The target was the glycine cleavage system H protein from the Terrabacteria group.

Target sequence: MYPDDLRYTAEHEWVRSPGETEGSVRVGITHFAQEQLGDIVYVQLPAVGDELTAGGVCGELESTKSVSELFAPLTGTVTARNDELDAAPEQVNADPYGAGWMIEIVPADPGAVDQLLTADDYRSQVEG

Starting minibinder sequence: SINAPRMLSRLIKGAKTDKERKLALRNAIREIRSLGKAKLRAAGAGNPESQRAYKRERRRYIKQAIAEYEELAAQ

Co-folded model of the target and the binder:
């Protein structure tokens, strides 16, 4: 399941453009990633106002099986975070592309989104 | 600090259903991270080696809690 309207990273993050606010993009983890992790029980996200560097660790996911890192898909500033995941982290499993969203970022370079993987490229990486 | 992972594993063992065990695990992780914040503040921004060492220890405690959950879920 690889929505065609999204961009992706090799680290299994998705990016939706635009996000809820002008200039932002929305970020979460893919259906494939949440399947591999198992039932998510805790999500640590950056704070609004935090500055992120593309490829850097910006959060952590804990499941019933593992600890995994969340990587920033783009350099930019966090403008929103999904606080519903504090009480209901299972939304990452139930609706990874919708209610399971994690943060919004205003990219330092708006063109950087176009450098991310298309759905076809990401599918090829995951499926071979 | 006290042996937080041992205390938290008792909470996981007390849960009766898988839903209760997941909640106990989530609460255990939350407590480990709360204690870790205090230790990171005590280490201070000017001591990056101590901060990195404590973050590794915190991650180890979280993995230990996950392993305890998996063991109980397999029963």
């Amino acid at each position: 399941m690889y929505p065609d309207d999204l961009r992706y990273t090799a680290e299994h993050e998705w990016v939706r453009s635009p996000g809820e606010t002008e200039g932002s993009v929305r970020v979460g983890i893919t259906h494939f990633a949440q399947e591999q992790l198992g039932d998510i029980v805790y999500v640590q996200l950056p704070a609004v106002g935090d500055e992120l560097t593309a490829g850097g660790v910006c959060g952590e996911l804990e499941s019933t099986k593992s600890v995994s890192e969340l990587f920033a898909p783009l350099t930019g500033t966090v403008t929103a975070r999904n606080d519903e995941l504090d009480a209901a982290p299972e939304q990452v499993n139930a609706d990874p592309y919708g209610a399971g969203w994690m943060i919004e970022i205003v990219p330092a370079d708006p063109g950087a989104v176009d450098q991310l993987l298309t759905a076809d490229d990401y599918r090829s990486q995951v499926e071979g | 600090s006290i042996n937080a992972p041992r205390m938290l594993s008792r909470l996981i063992k007390g849960a009766k259903t898988d839903k209760e065990r997941k909640l106990a695990l989530r609460n255990a992780i939350r407590e480990i991270r709360s204690l870790g914040k205090a230790k990171l503040r005590a280490a201070g921004a000017g001591n990056p080696e101590s901060q990195r060492a404590y973050k590794r220890e915190r991650r180890r405690y979280i993995k230990q809690a996950i392993a305890e959950y998996e063991e109980l879920a397999a029963q």

All structures and outcomes here were computed rather than measured, so every effect on binding is a prediction.

Round 1 tested p.Arg59Asp in helix 3 of the binder, where arginine formed salt bridges with target Glu60 and Glu69 and lay against Val67. The prediction was a worse binder than the parent sequence, the best design so far, which was kept. No reliable pose emerged. Aspartate probably replaced attraction to these acidic residues with repulsion.

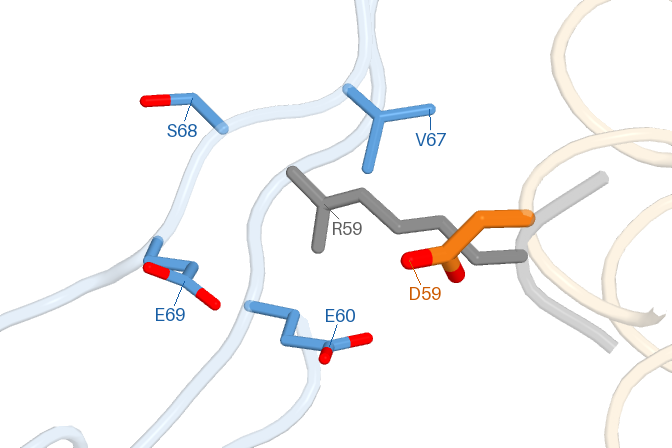
The p.Arg59Asp site, with the old side chain gray, the new one orange, and target Glu60, Val67, Ser68 and Glu69 blue. Throughout, dashed lines are the polar contacts of just the one model drawn; the text goes by what most predictions agree on, which may be fewer bonds.

Round 2 introduced p.Ile62Tyr in helix 3, replacing an isoleucine that rested on target Glu62. Against the target, this form was predicted to perform far worse than the parent sequence. It could not be placed with confidence, perhaps because the space suited a compact nonpolar side chain and could not take a ring.

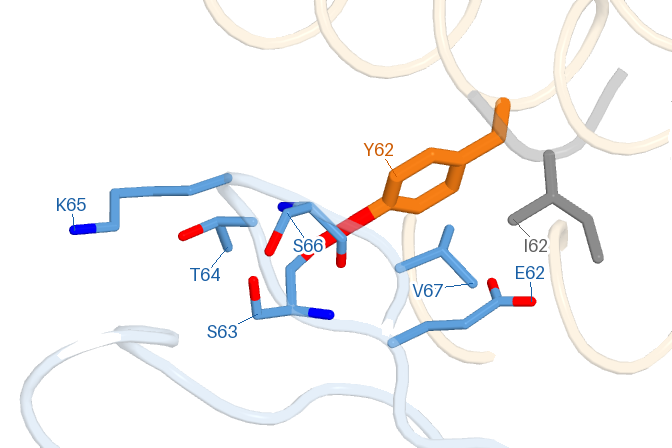
Binder p.Ile62Tyr beside the target stretch from Glu62 to Val67.

Round 3 made p.Glu70Gln in helix 3, where glutamate touched target Lys65. With this mutation, the binder was expected to bind more avidly, and the variant became the parent sequence. Gln70 formed a hydrogen bond to the backbone of target Thr64. An amide can donate hydrogen bonds where a carboxylate cannot, which may have helped.

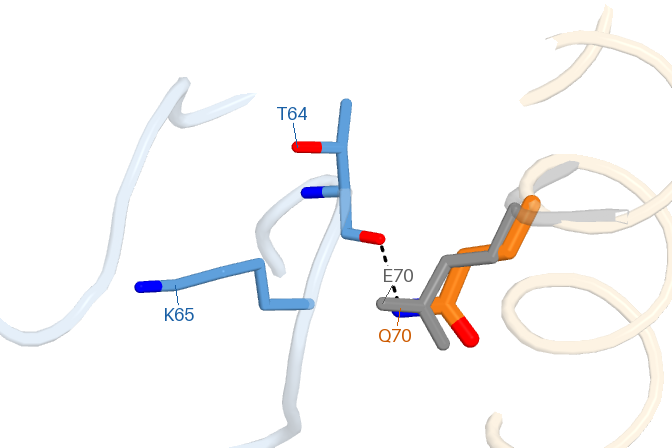
Binder p.Glu70Gln with target Thr64 and Lys65.

Round 4 tried p.Ile66Asn in helix 3, where isoleucine lay across target Thr64, Lys65 and Ser66. The computed verdict was a far worse binder than the parent sequence. There was no dependable pose to inspect, but a small polar amide presumably could not replace the nonpolar cover over this target loop.

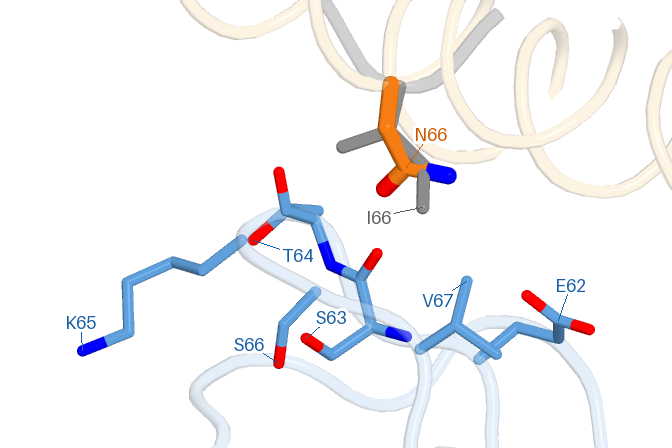
Binder p.Ile66Asn with nearby target residues, including Thr64, Lys65 and Ser66.

Round 5 moved to helix 2 with p.Ser34Lys, at a serine with no consistent target contact. The lysine form was predicted to perform on a par with the parent sequence and was not carried forward. Lysine found no lasting partner either, which probably explained why the extra charge mattered little.

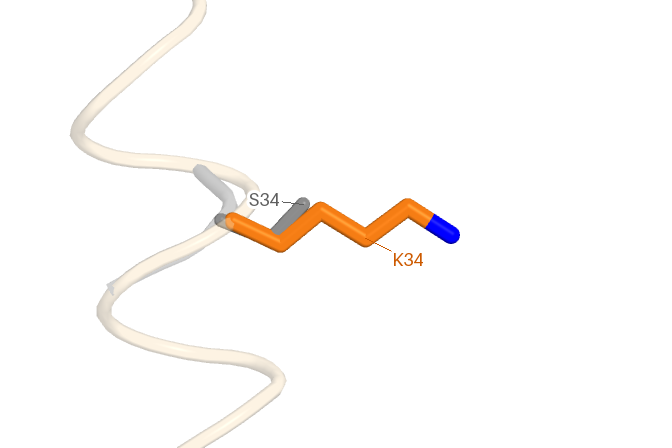
Binder p.Ser34Lys, with no target residue close enough to draw.

Round 6 tested p.Glu68His in helix 3, another position without a stable target contact. With histidine, the binder was expected to hold the target more tightly, and the mutation joined p.Glu70Gln in the parent sequence. His68 also stayed out of contact. Elsewhere, binder Arg30 gained packing against target Tyr42, binder Asp18 no longer sat near the like-charged target Asp39, and binder Gln70 lost its hydrogen bond. Removing negative charge may have suited this acidic target, though no direct contact explained the gain.

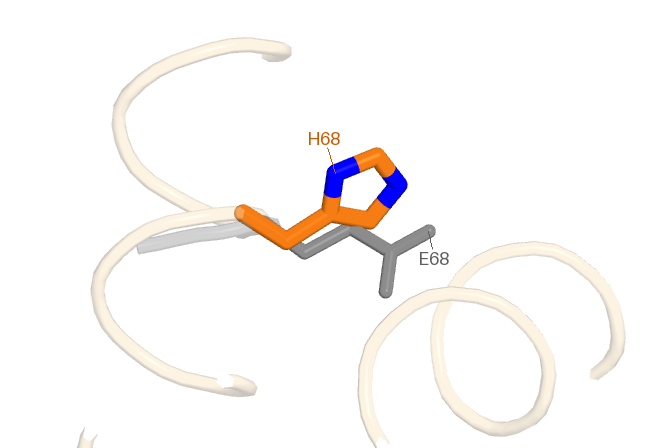
Binder p.Glu68His, with no target residue within drawing range.

Round 7 made p.Arg30Lys in helix 2, where arginine leaned on target Tyr42 and hydrogen-bonded to the backbone of target Asp86. The prediction was a neutral change, and the parent sequence stood. Lysine kept the packing but lost the bond, while binder Arg26 switched its hydrogen bond from the backbone of target Ala87 to that of Val41. The Asp86 bond therefore appeared dispensable.

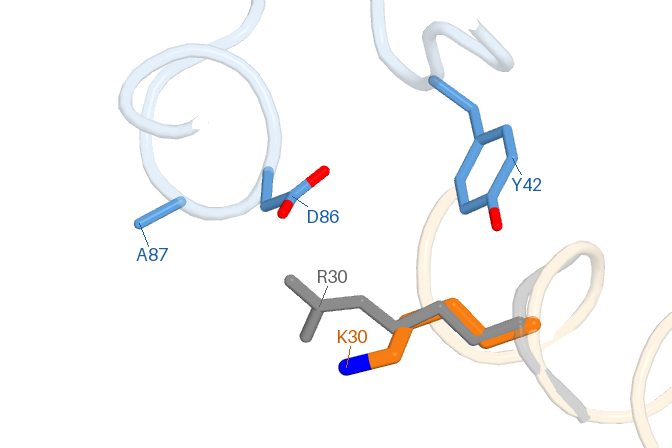
Binder p.Arg30Lys with target Tyr42, Asp86 and Ala87.

Round 8 introduced p.Tyr69Thr in helix 3, replacing a tyrosine that sat against target Thr64. In the model, this form performed far worse than the parent sequence. Thr69 made no persistent contact, although binder Gln70 regained its hydrogen bond to the Thr64 backbone. Threonine probably lacked the reach and broad surface of the ring.

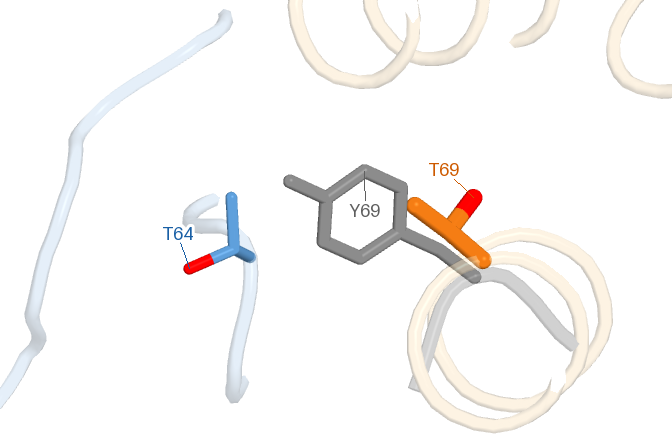
Binder p.Tyr69Thr beside target Thr64.

Round 9 tried p.Leu25Lys in helix 2, where leucine nestled against target Val41 and Thr64. With lysine, the binder was expected to bind far less avidly than the parent sequence. No trustworthy pose was found. The patch seemingly required leucine's particular nonpolar shape, and burying a charge there would be costly.

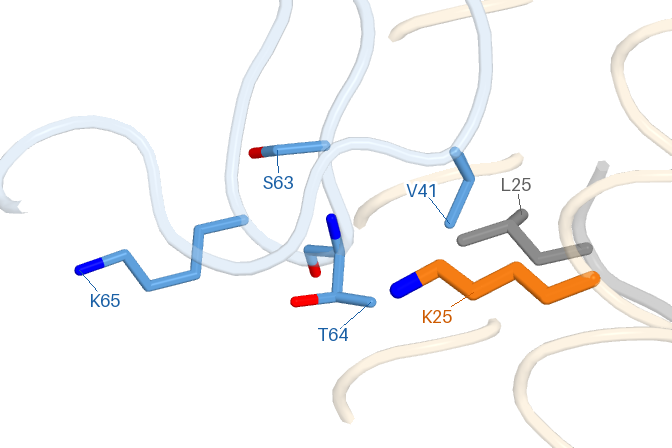
The p.Leu25Lys variant laid onto the earlier design's pose, with target Val41, Ser63, Thr64 and Lys65.

Round 10 tested p.Lys63Gln in helix 3, at a lysine touching target Val67. The change was computed to be about neutral and was not kept. Glutamine preserved the contact, binder Ile62 also reached Val67, and binder Gln70 bonded to the backbone of target Thr64. The side chain's carbon stem probably mattered more than its charge.

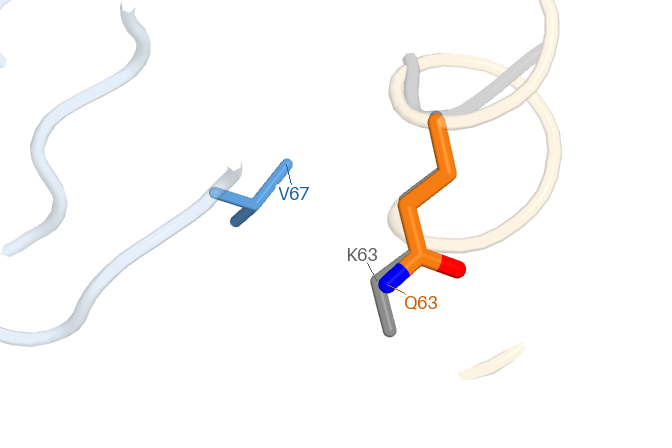
Binder p.Lys63Gln beside target Val67.

Round 11 made p.Arg33His in helix 2. Arginine lay against target Tyr42 and Gln44 and formed salt bridges with target Glu60 and Glu62. The histidine form was predicted to fare far worse than the parent sequence. His33 kept the Tyr42 contact and hydrogen-bonded to Glu62, but both salt bridges vanished, and binder Lys63 lost contact with target Val67. Shorter and mostly uncharged, histidine was likely a poor partner for the acidic pair.

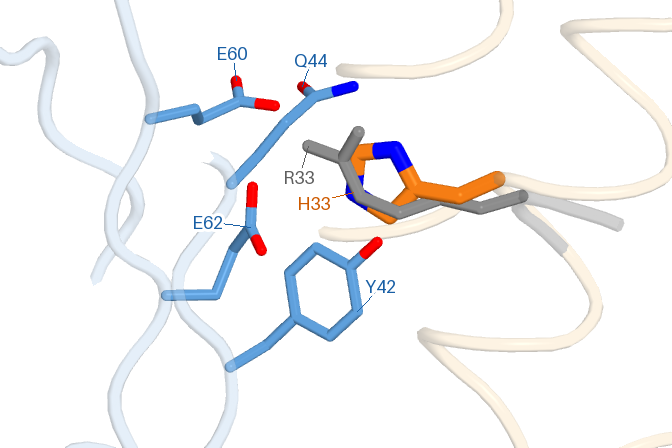
Binder p.Arg33His with target Tyr42, Gln44, Glu60 and Glu62.

Round 12 returned with p.Leu25Ile to the helix 2 leucine on target Val41 and Thr64. With this isomer, modelled binding was far weaker than for the parent sequence. Ile25 only grazed Val41, and contacts also disappeared between binder Lys22 and target Val41 and between binder Ile66 and target Ser66. Isoleucine branches nearer the backbone, suggesting that hydrophobicity without the matching shape was insufficient.

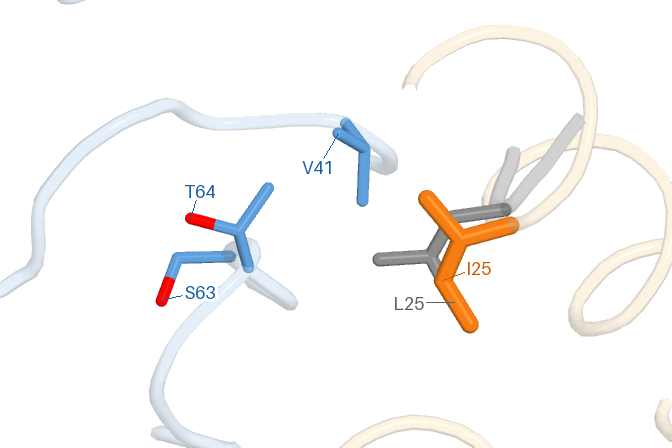
Binder p.Leu25Ile with target Val41, Ser63 and Thr64.

Round 13 introduced p.Ile29Asn in helix 2, where isoleucine pressed against target Tyr42 and Glu62. The prediction was a far worse binder than the parent sequence. Asparagine nevertheless kept both contacts and added a hydrogen bond to Glu62. Binder Arg33 traded packing for a hydrogen bond at target Gln44, and binder Lys63 came off target Val67. The new bonds perhaps failed to repay the cost of stripping water from an amide.

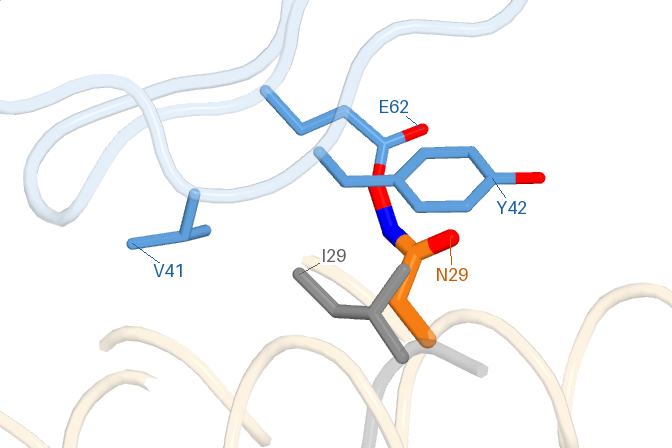
Binder p.Ile29Asn with target Val41, Tyr42 and Glu62.

Round 14 tried p.Arg30Met at the helix 2 arginine that contacted target Tyr42 and the Asp86 backbone. Against the target, the methionine form was predicted to match the parent sequence, which stayed in place. Met30 retained only the Tyr42 contact. Binder Arg26 moved its hydrogen bond from target Ala87 to Val41 and left target Pro89. A long side chain seemed sufficient at binder position 30, even without charge.

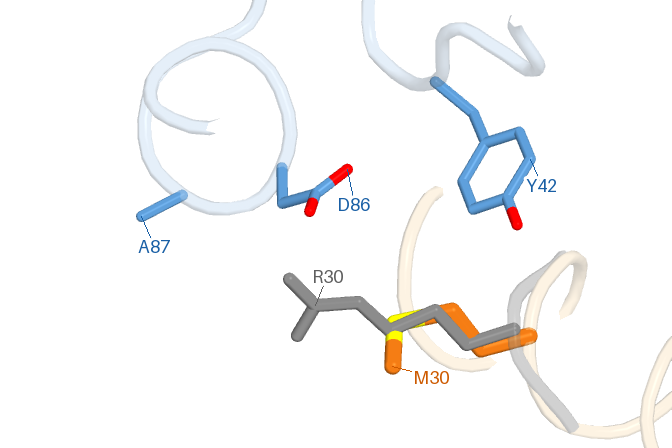
Binder p.Arg30Met with target Tyr42, Asp86 and Ala87.

Round 15 tested p.Lys22Ile in helix 2, where lysine touched target Asp39, Val41 and Thr64 and formed a salt bridge with Asp39. With isoleucine, the binder was expected to bind less avidly than the parent sequence. Ile22 still met Asp39 and Thr64, but lost Val41 and the bridge. Those losses apparently outweighed a new salt bridge from binder Arg26 to target Glu90 and new hydrogen bonds from binder Arg33 and Gln70.

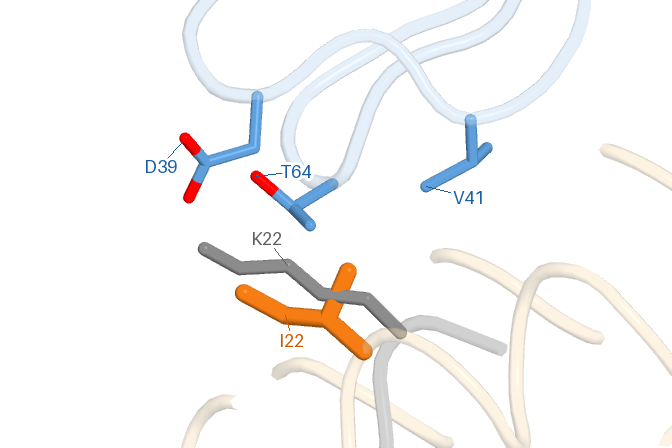
Binder p.Lys22Ile with target Asp39, Val41 and Thr64.

Round 16 made p.Tyr69Lys, replacing the helix 3 tyrosine on target Thr64. The computed result was a far worse binder than the parent sequence. No convincing pose was obtained. Taken with the threonine variant, this suggested that the ring's flat surface mattered and that length could not substitute for it.

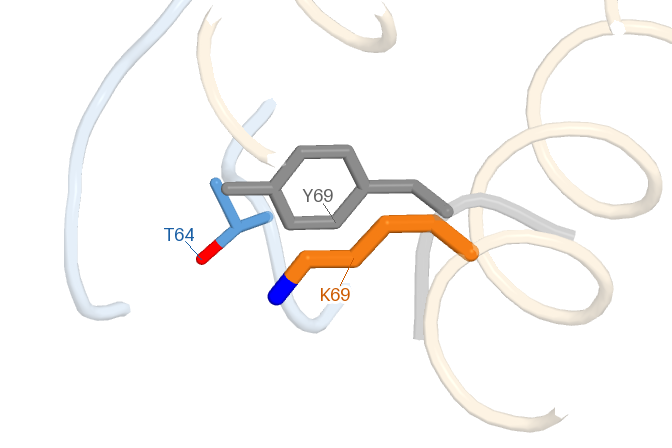
Binder p.Tyr69Lys beside target Thor64.

Round 17 introduced p.Arg30Asn in helix 2, again replacing the arginine that reached target Tyr42 and the Asp86 backbone. This form was predicted to perform worse than the parent sequence. Asn30 touched only Tyr42, while binder Arg26 lost its bond to target Ala87 and its contact with Pro89, this time gaining no bond to Val41. Since lysine and methionine were tolerated, asparagine probably lacked the necessary long nonpolar stem.

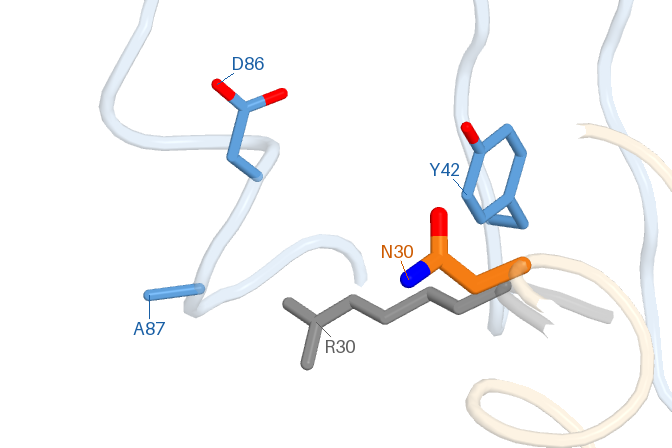
Binder p.Arg30Asn with target Tyr42, Asp86 and Ala87.

Round 18 tried p.Ile62Lys at the helix 3 isoleucine resting on target Glu62. With lysine, the binder was expected to hold the target far more weakly than the parent sequence did. Lys62 formed salt bridges with target Glu60 and Glu62, but binder Arg33 lost its bridges to both, and binder Arg30 lost its bond to target Asp86. Lysine seemingly took over existing partners while giving up isoleucine's compact nonpolar fit.

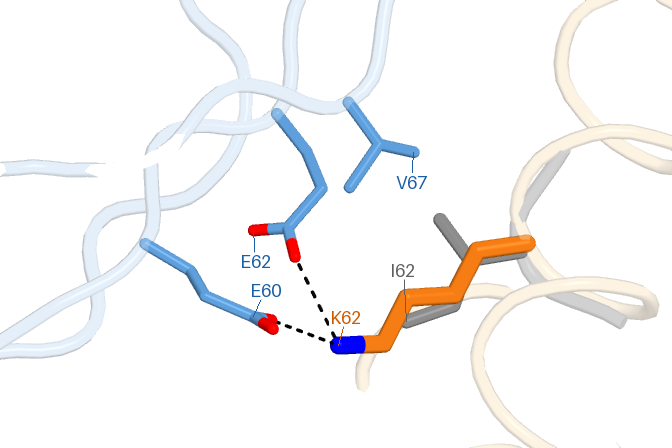
Binder p.Ile62Lys with target Glu60, Glu62 and Val67.

Round 19 tested p.Arg58Lys in helix 3, where arginine had no regular target contact. The prediction was a better binder, and the variant became the parent sequence. Lys58 formed a salt bridge with target Glu60, while binder Arg59 lost its bridge to target Glu69. The gain may have come from engaging Glu60 without displacing binder Arg33.

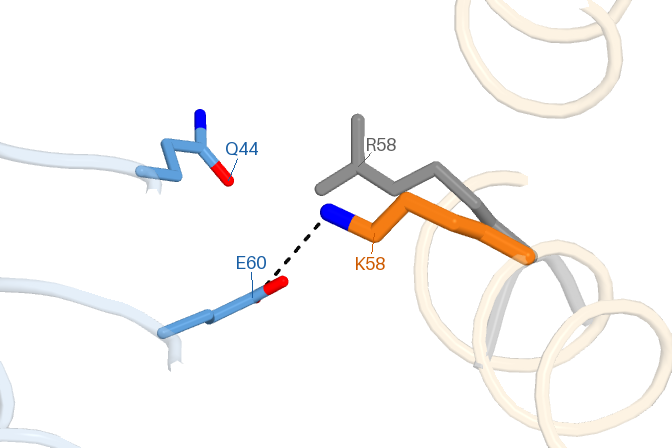
Binder p.Arg58Lys with target Gln44 and Glu60.

The best design overall carried p.Arg58Lys, p.Glu68His and p.Glu70Gln. It was predicted to bind far better than the starting design, with a confidently modelled interface.

Final sequence: SINAPRMLSRLIKGAKTDKERKLALRNAIREIRSLGKAKLRAAGAGNPESQRAYKREKRRYIKQAIAHYQELAAQ

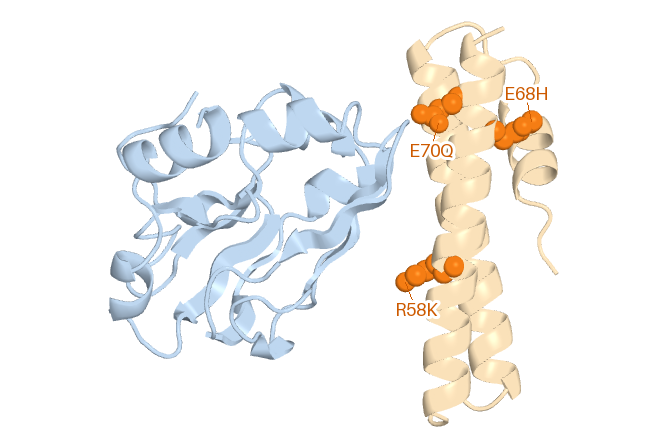
The whole final complex, with the target pale blue, the binder pale orange and side chains that differ from the start as orange spheres.

For this target, the predictions favored closely fitted nonpolar side chains on two binder helices: Leu25 on target Val41 and Thr64, Ile29 on target Tyr42 and Glu62, Ile62 on target Glu62, Ile66 on target Lys65 and Ser66, and the ring of Tyr69 on target Thr64. Around these, they favored positive charge, with binder Lys22 facing target Asp39, binder Arg33 spanning target Glu60 and Glu62, and binder Lys58 also reaching Glu60.

Binder position 30 appeared to need a long side chain, charged or not, while positions 34 and 63 tolerated the replacements tried. Binder Arg26 contacted target Val41, Ala87 and Pro89 but was never varied. The predictions argued against acidic residues at binder positions 59, 68 and 70, against polar or differently shaped replacements in the nonpolar core, and against new salt bridges made at the expense of binder Arg33.